User: The target is chloroplast chaperonin-like RBCX protein 1: MESSARILSPTQFPSLFSLPNLNRGNVFPVRPIKPRAFKPMRLHCSKMYVPGFGEASPESKAARNLHNFFTYVAVRIVTAQLESYNPEAYLELMEFLDRHSLNDGDKFLASLMRESSRHKALALRILEVRSAYCKNDFEWDNLKRLAFKMVSESNTRIMREYLTETSPSDTEK
The starting nanobody, numbered sequentially along its chain, is: QVQLVESGGGLVQAEGSLRLSCLVSGDRFSAFAIGWYRQAPGKQREFVARINFGGNTHYADSVRGRFTISKDNSKKTLYLQMGSLQPEDTAVYYCRLAGLNDYWGQGTQVTVSS

The two are predicted to dock like this:
Amino acid sequence: MESSARILSPTQFPSLFSLPNLNRGNVFPVRPIKPRAFKPMRLHCSKMYVPGFGEASPESKAARNLHNFFTYVAVRIVTAQLESYNPEAYLELMEFLDRHSLNDGDKFLASLMRESSRHKALALRILEVRSAYCKNDFEWDNLKRLAFKMVSESNTRIMREYLTETSPSDTEK
Amino acid sequence: QVQLVESGGGLVQAEGSLRLSCLVSGDRFSAFAIGWYRQAPGKQREFVARINFGGNTHYADSVRGRFTISKDNSKKTLYLQMGSLQPEDTAVYYCRLAGLNDYWGQGTQVTVSS
């Protein structure tokens, strides 16, 4: 049974007047809230409009991807430990991975937990490691810093490569 | 994107040999294993052999001693050397790169006649 409480995350509705009245001379990036394709729960005031996300925010999509990544990291940590420490459990987990993918980490873990009592123990360990990694080891500020850096450096590189390739002084064209 | 292309399948008589190849293109950075699987007509896909990221190899009991998995990192190619082939080895053989996402090739047919 799934609770409807998770549907409420993107329910805030910014007022049409919450930003335009702050500074008369400033640009007003907020669009009116009447586009036919918008649902009321996705409205925003001071952010760029991002179409195509339905009832979820872009941040929710990114968080779901990161959630799946944490499952993959936890499996990688557990397999490395088991390979050295408990080879029999390692082989059991690897044989399960031969039949199941990590494309959907939660589906993987749910199936692993139900395979046998020994596989349940492996699933519980992976859940524990996933939680600990997310809370204690993942460098959240570094993720933000790297994301900004990657966008900035990639934008610069793309423009530099274009300008270098199209320079008239180098091509005589 | 990762793409996998198998080759080397064909028709061979019992007790014969074949070598399968799998050319891997794209970024393998997040992979923890690469291996071979097979599917006979009307049956579920089954594990054959894999190489884990630490370099260790593992084989299904039905092929242990007859098949050898290997890789050439400079050619980005995974191999399966199959010896002492039997009619029950007849199947479509698939290459799989396992990691954050799973990638599969289109498969190569191996047919072993009696």
How does it sit?

Reply: It lies across target helices and a loop. All structures and binding outcomes here are computed, not measured. Binder Arg50 forms a salt bridge with target Asp98, which binder Tyr37 and Phe47 also touch. Binder Phe32 and Leu100 flank target Tyr72, while binder Arg96 hydrogen-bonds to the target backbone at Leu97 and His100.

User: True or false: with phenylalanine 32 to leucine and leucine 100 to methionine, the nanobody binds less well.

Reply: False; it is predicted to bind better, becoming the incumbent. In CDR1, Leu32 keeps target Tyr72 and Leu97 but trades Leu102 for Arg76, which binder Phe53 now also touches. In CDR3, Met100 adds target Asn68 to Phe69 and Tyr72. Flexible hydrophobic chains may fit better here, though neither substitution is isolated.

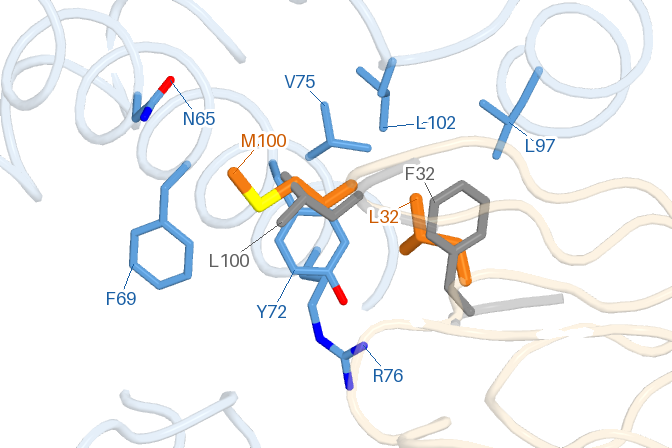
Phenylalanine 32 to leucine and leucine 100 to methionine, old side chains gray and new orange, with target residues including Tyr72 and Arg76 blue. In every panel, a dashed line is a polar contact in that particular model; the description keeps to bonds found in a majority of the models.

User: What is the expected effect of alanine 98 to leucine?

Reply: It is expected to enhance binding, and is kept. This CDR3 position had no steady contact; the longer chain reaches target Leu97, although binder Leu32 lets go of it. Hydrophobic packing probably explains the gain.

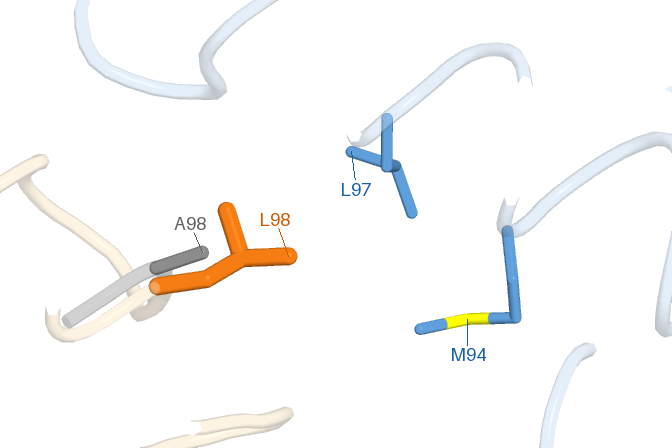
Alanine 98 to leucine, with target Met94 and Leu97.

User: Does glycine 99 to tyrosine with aspartate 102 to arginine outperform the incumbent?

Reply: No; it is predicted to underperform badly, with no reliable placement. In CDR3, Gly99 grazed target Tyr72 and Leu102, while Asp102 met target Ser101 and Asn103. Crowding or the reversed charge could be responsible.

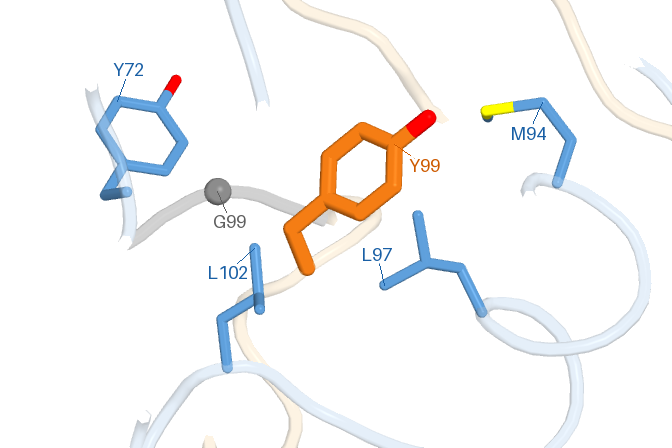
Glycine 99 to tyrosine, overlaid on the earlier pose, with target Tyr72 and Leu102.

User: True or false: serine 30 to leucine with arginine 50 to phenylalanine weakens binding.

Reply: True; predicted binding is far worse, and the pose uncertain. Ser30 in CDR1 has no steady contact in the incumbent, but Arg50 in CDR2 rests on target Met94 and pairs with Asp98. Phenylalanine cannot form that salt bridge, a likely cause.

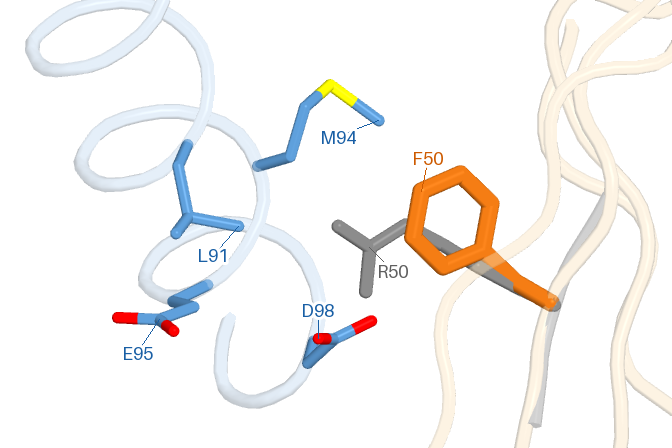
Arginine 50 to phenylalanine, overlaid on the earlier pose, with target Met94 and Asp98.

User: What should serine 30 to valine, arginine 50 to valine and phenylalanine 53 to histidine do?

Reply: They are expected to diminish binding greatly, leaving no dependable pose. Phe53 in CDR2 only brushed target Arg76, so suspicion falls mainly on losing Arg50's charge.

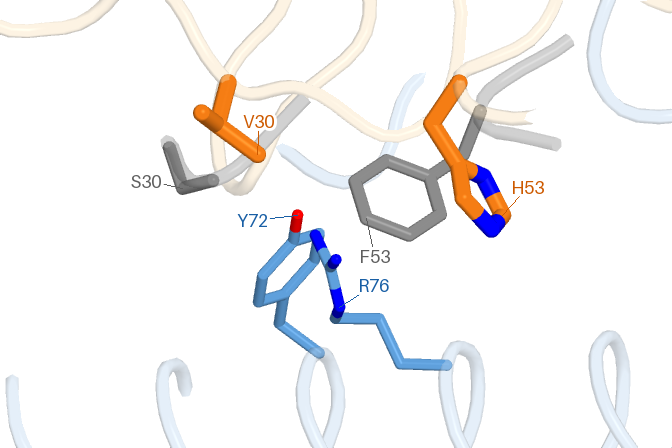
Phenylalanine 53 to histidine and serine 30 to valine, overlaid on the earlier pose, with target Tyr72 and Arg76.

User: Does leucine 32 to threonine with arginine 96 to isoleucine beat the incumbent?

Reply: No; it falls far behind in prediction and cannot be placed confidently. Threonine offers target Tyr72 and Arg76 less hydrophobic surface, and isoleucine's side chain cannot replace the hydrogen bonds from CDR3's Arg96 to the target backbone. Either loss may matter.

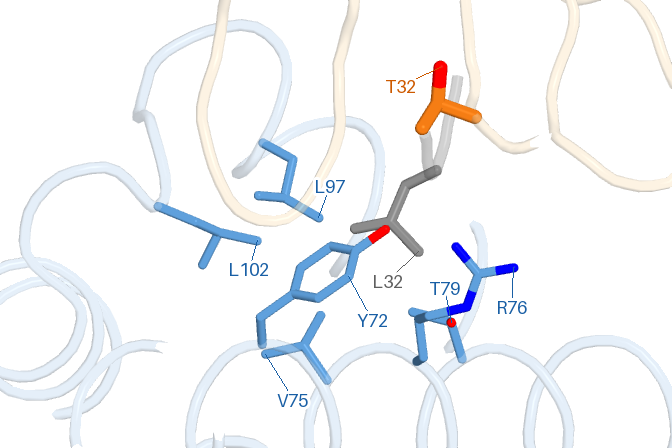
Leucine 32 to threonine, overlaid on the earlier pose, with target Tyr72 and Arg76.

User: True or false: alanine 31 to proline with arginine 50 to lysine weakens binding.

Reply: True; the predicted drop is large, and no convincing pose emerges. Ala31 only skimmed target Tyr72 and Arg76, but proline may distort CDR1. Lysine keeps the charge, yet may miss arginine's reach and forked grip on target Asp98.

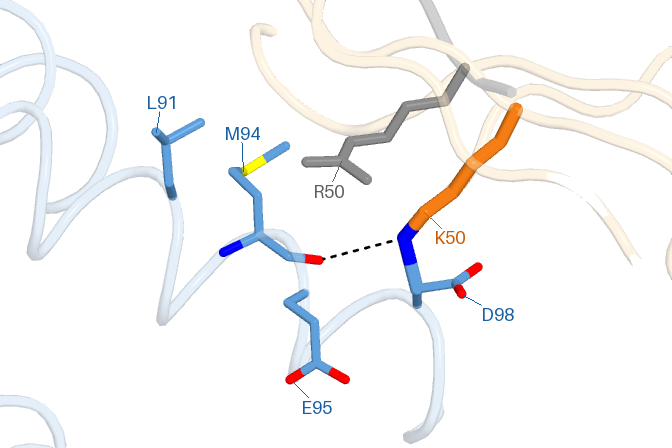
Arginine 50 to lysine, with target Met94 and Asp98.

User: What is expected from leucine 32 to glycine with leucine 98 to arginine?

Reply: Much weaker predicted binding, without a settled pose. Glycine removes the side chain lying against target Tyr72 and Arg76, while arginine brings charge beside target Leu97. Both plausibly spoil hydrophobic packing.

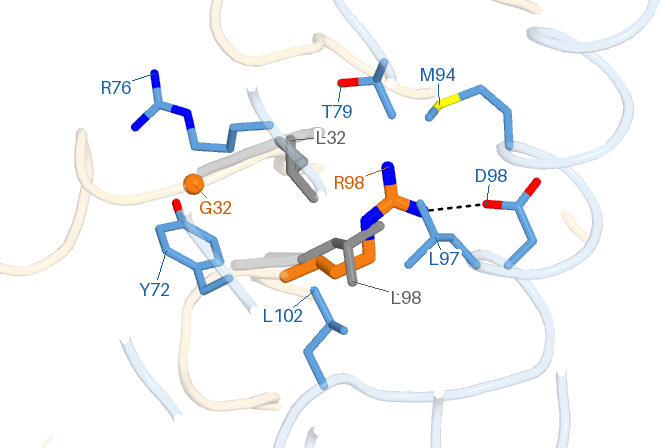
Leucine 98 to arginine and leucine 32 to glycine, with target Tyr72, Arg76 and Leu97.

User: Does arginine 50 to glutamate outperform the incumbent?

Reply: No; it is predicted to do far worse, with no trustworthy pose. This step isolates position 50. Glutamate would repel target Asp98, supporting the inference that the salt bridge anchors the interface.

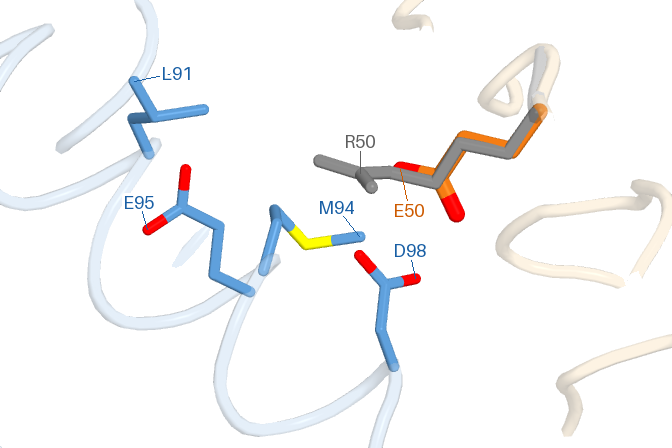
Arginine 50 to glutamate, overlaid on the earlier pose, with target Met94 and Asp98.

User: True or false: alanine 31 to tryptophan, methionine 100 to asparagine and aspartate 102 to valine weaken binding.

Reply: True; modelled binding falls sharply and placement becomes uncertain. Tryptophan may crowd a marginal contact, asparagine is short and polar for target Phe69 and Tyr72, and valine may disturb the contacts with target Ser101 and Asn103. Their effects cannot be separated.

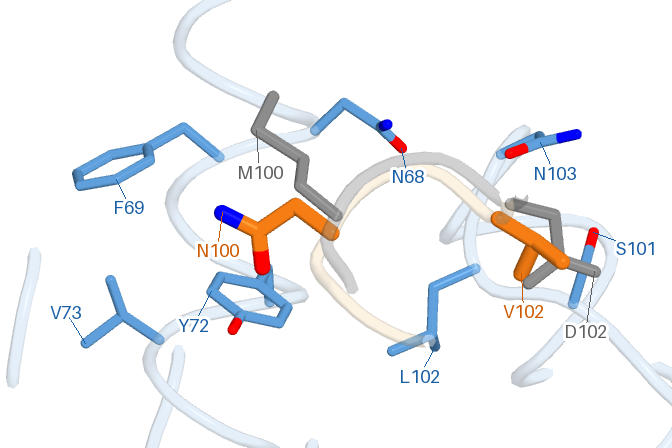
Methionine 100 to asparagine and aspartate 102 to valine, overlaid on the earlier pose, with target Phe69, Tyr72 and Asn103.

User: What should asparagine 52 to serine with glycine 54 to leucine do?

Reply: They are expected to enhance binding, and both carry forward. Position 52 switches its hydrogen bond from target Tyr90 to Glu83. Leu54 covers target Ala80 and Glu83, where glycine made no steady contact. Binder Phe53 gains target Ala80, Asn56 packs against Glu83, and His58 leaves Leu91 and hydrogen-bonds to Glu83. CDR2 seems to settle around that acid.

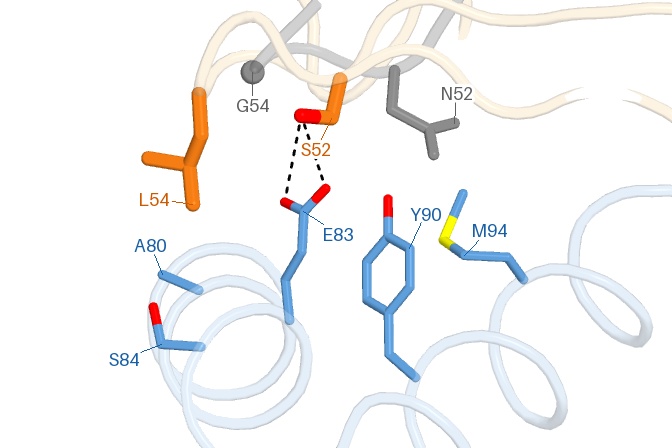
Asparagine 52 to serine and glycine 54 to leucine, with target Ala80, Glu83 and Tyr90.

User: Does phenylalanine 53 to isoleucine with glycine 99 to lysine beat the incumbent?

Reply: No; it is predicted to trail badly, lacking a credible pose. Isoleucine preserves the hydrophobic character facing target Arg76 and Ala80. Gly99 has now been replaced in two failing variants, hinting at little room beside target Tyr72 and Leu102.

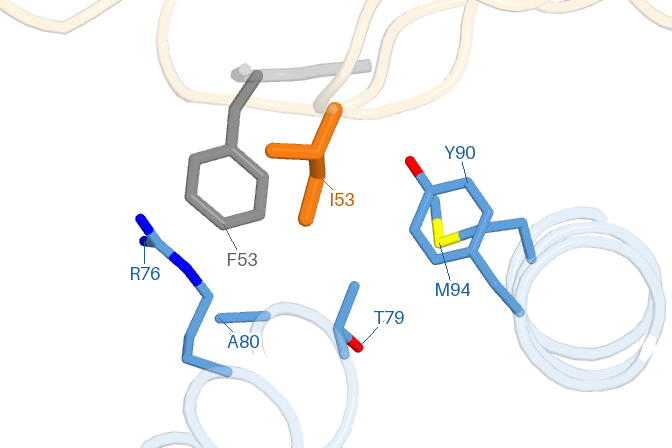
Phenylalanine 53 to isoleucine, with target Arg76 and Ala80.

User: True or false: serine 30 to asparagine with arginine 50 to valine weakens binding.

Reply: True; predicted binding is far poorer, with the pose unresolved. Ser30 now hydrogen-bonds to target Tyr72 and Arg76 through backbone atoms, which asparagine could retain. The missing salt bridge to target Asp98 is the likelier cause.

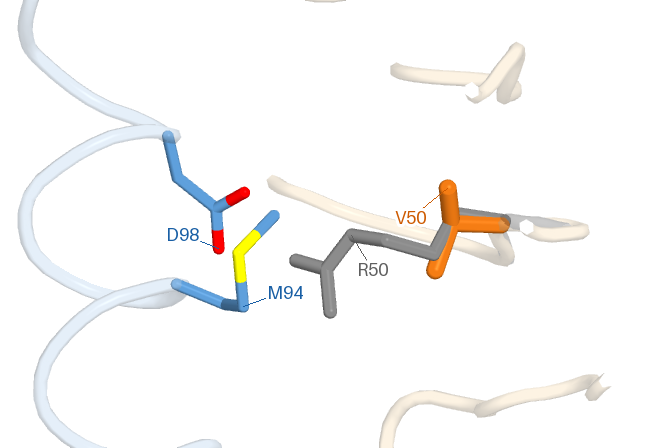
Arginine 50 to valine, overlaid on the earlier pose, with target Met94 and Asp98.

User: What is expected from arginine 50 to glycine, phenylalanine 53 to tryptophan and leucine 98 to histidine?

Reply: A steep predicted decline, with no secure placement. Losing the salt bridge may suffice, obscuring the effects of extra bulk at target Arg76 and Ala80 and added polarity at Leu97.

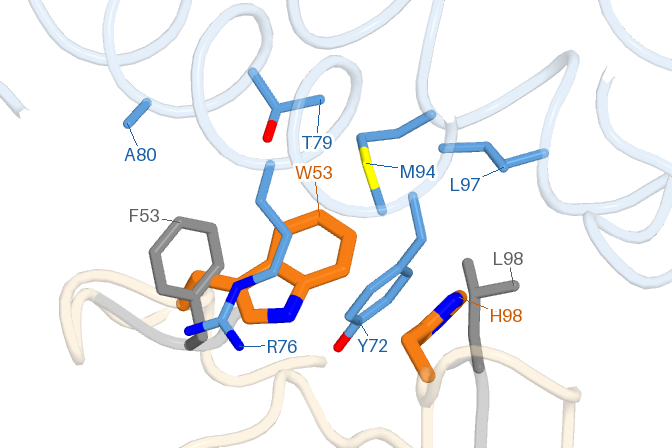
Phenylalanine 53 to tryptophan and leucine 98 to histidine, with target Arg76, Ala80 and Leu97.

User: Do serine 30 to aspartate, phenylalanine 53 to isoleucine and threonine 57 to proline outperform the incumbent?

Reply: Yes; they are predicted to bind better, and all stay. Asp30 loses the backbone hydrogen bonds and only grazes target Tyr72, Ile53 keeps target Arg76 and Ala80, and CDR2 position 57 still makes no steady contact. Binder Leu32 gains target Met94, while Asn56 stops packing against Glu83. These contacts do not clearly explain the gain, but tolerance of Ile53 points to Lys99 in the earlier failure.

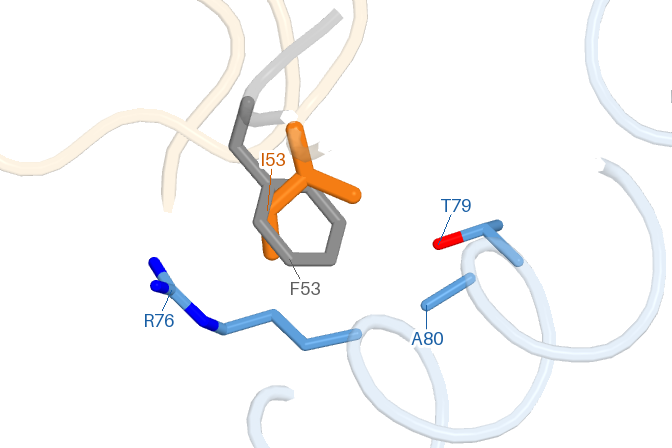
Phenylalanine 53 to isoleucine, with target Arg76, Thr79 and Ala80.

User: Which design is best overall?

Reply: This incumbent, confidently placed and predicted to bind far better than the start: QVQLVESGGGLVQAEGSLRLSCLVSGDRFDALAIGWYRQAPGKQREFVARISILGNPHYADSVRGRFTISKDNSKKTLYLQMGSLQPEDTAVYYCRLLGMNDYWGQGTQVTVSS

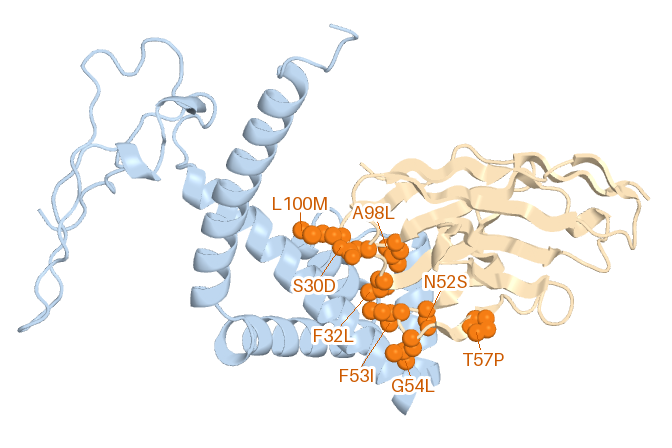
The final complex, target pale blue and binder pale orange, with changed side chains as orange spheres.

User: What does this target want from a binder?

Reply: The predictions favor Arg50 against target Asp98, supported by Tyr37 and Phe47, and polar Ser52, Asn56 and His58 hydrogen-bonding to target Glu83. They favor hydrophobic binder side chains at 32, 53 and 54 along the target helix spanning Val75 to Glu83, at 98 against Leu97, and at 100 against Phe69 and Tyr72. Binder Arg96 and Asp102 hold the target loop.

Above all, avoid replacing Arg50. Enlarging Gly99, changing Ala31, Arg96 or Asp102, and losing hydrophobic character at 32, 98 or 100 also look unfavorable, though that evidence comes only from combined substitutions.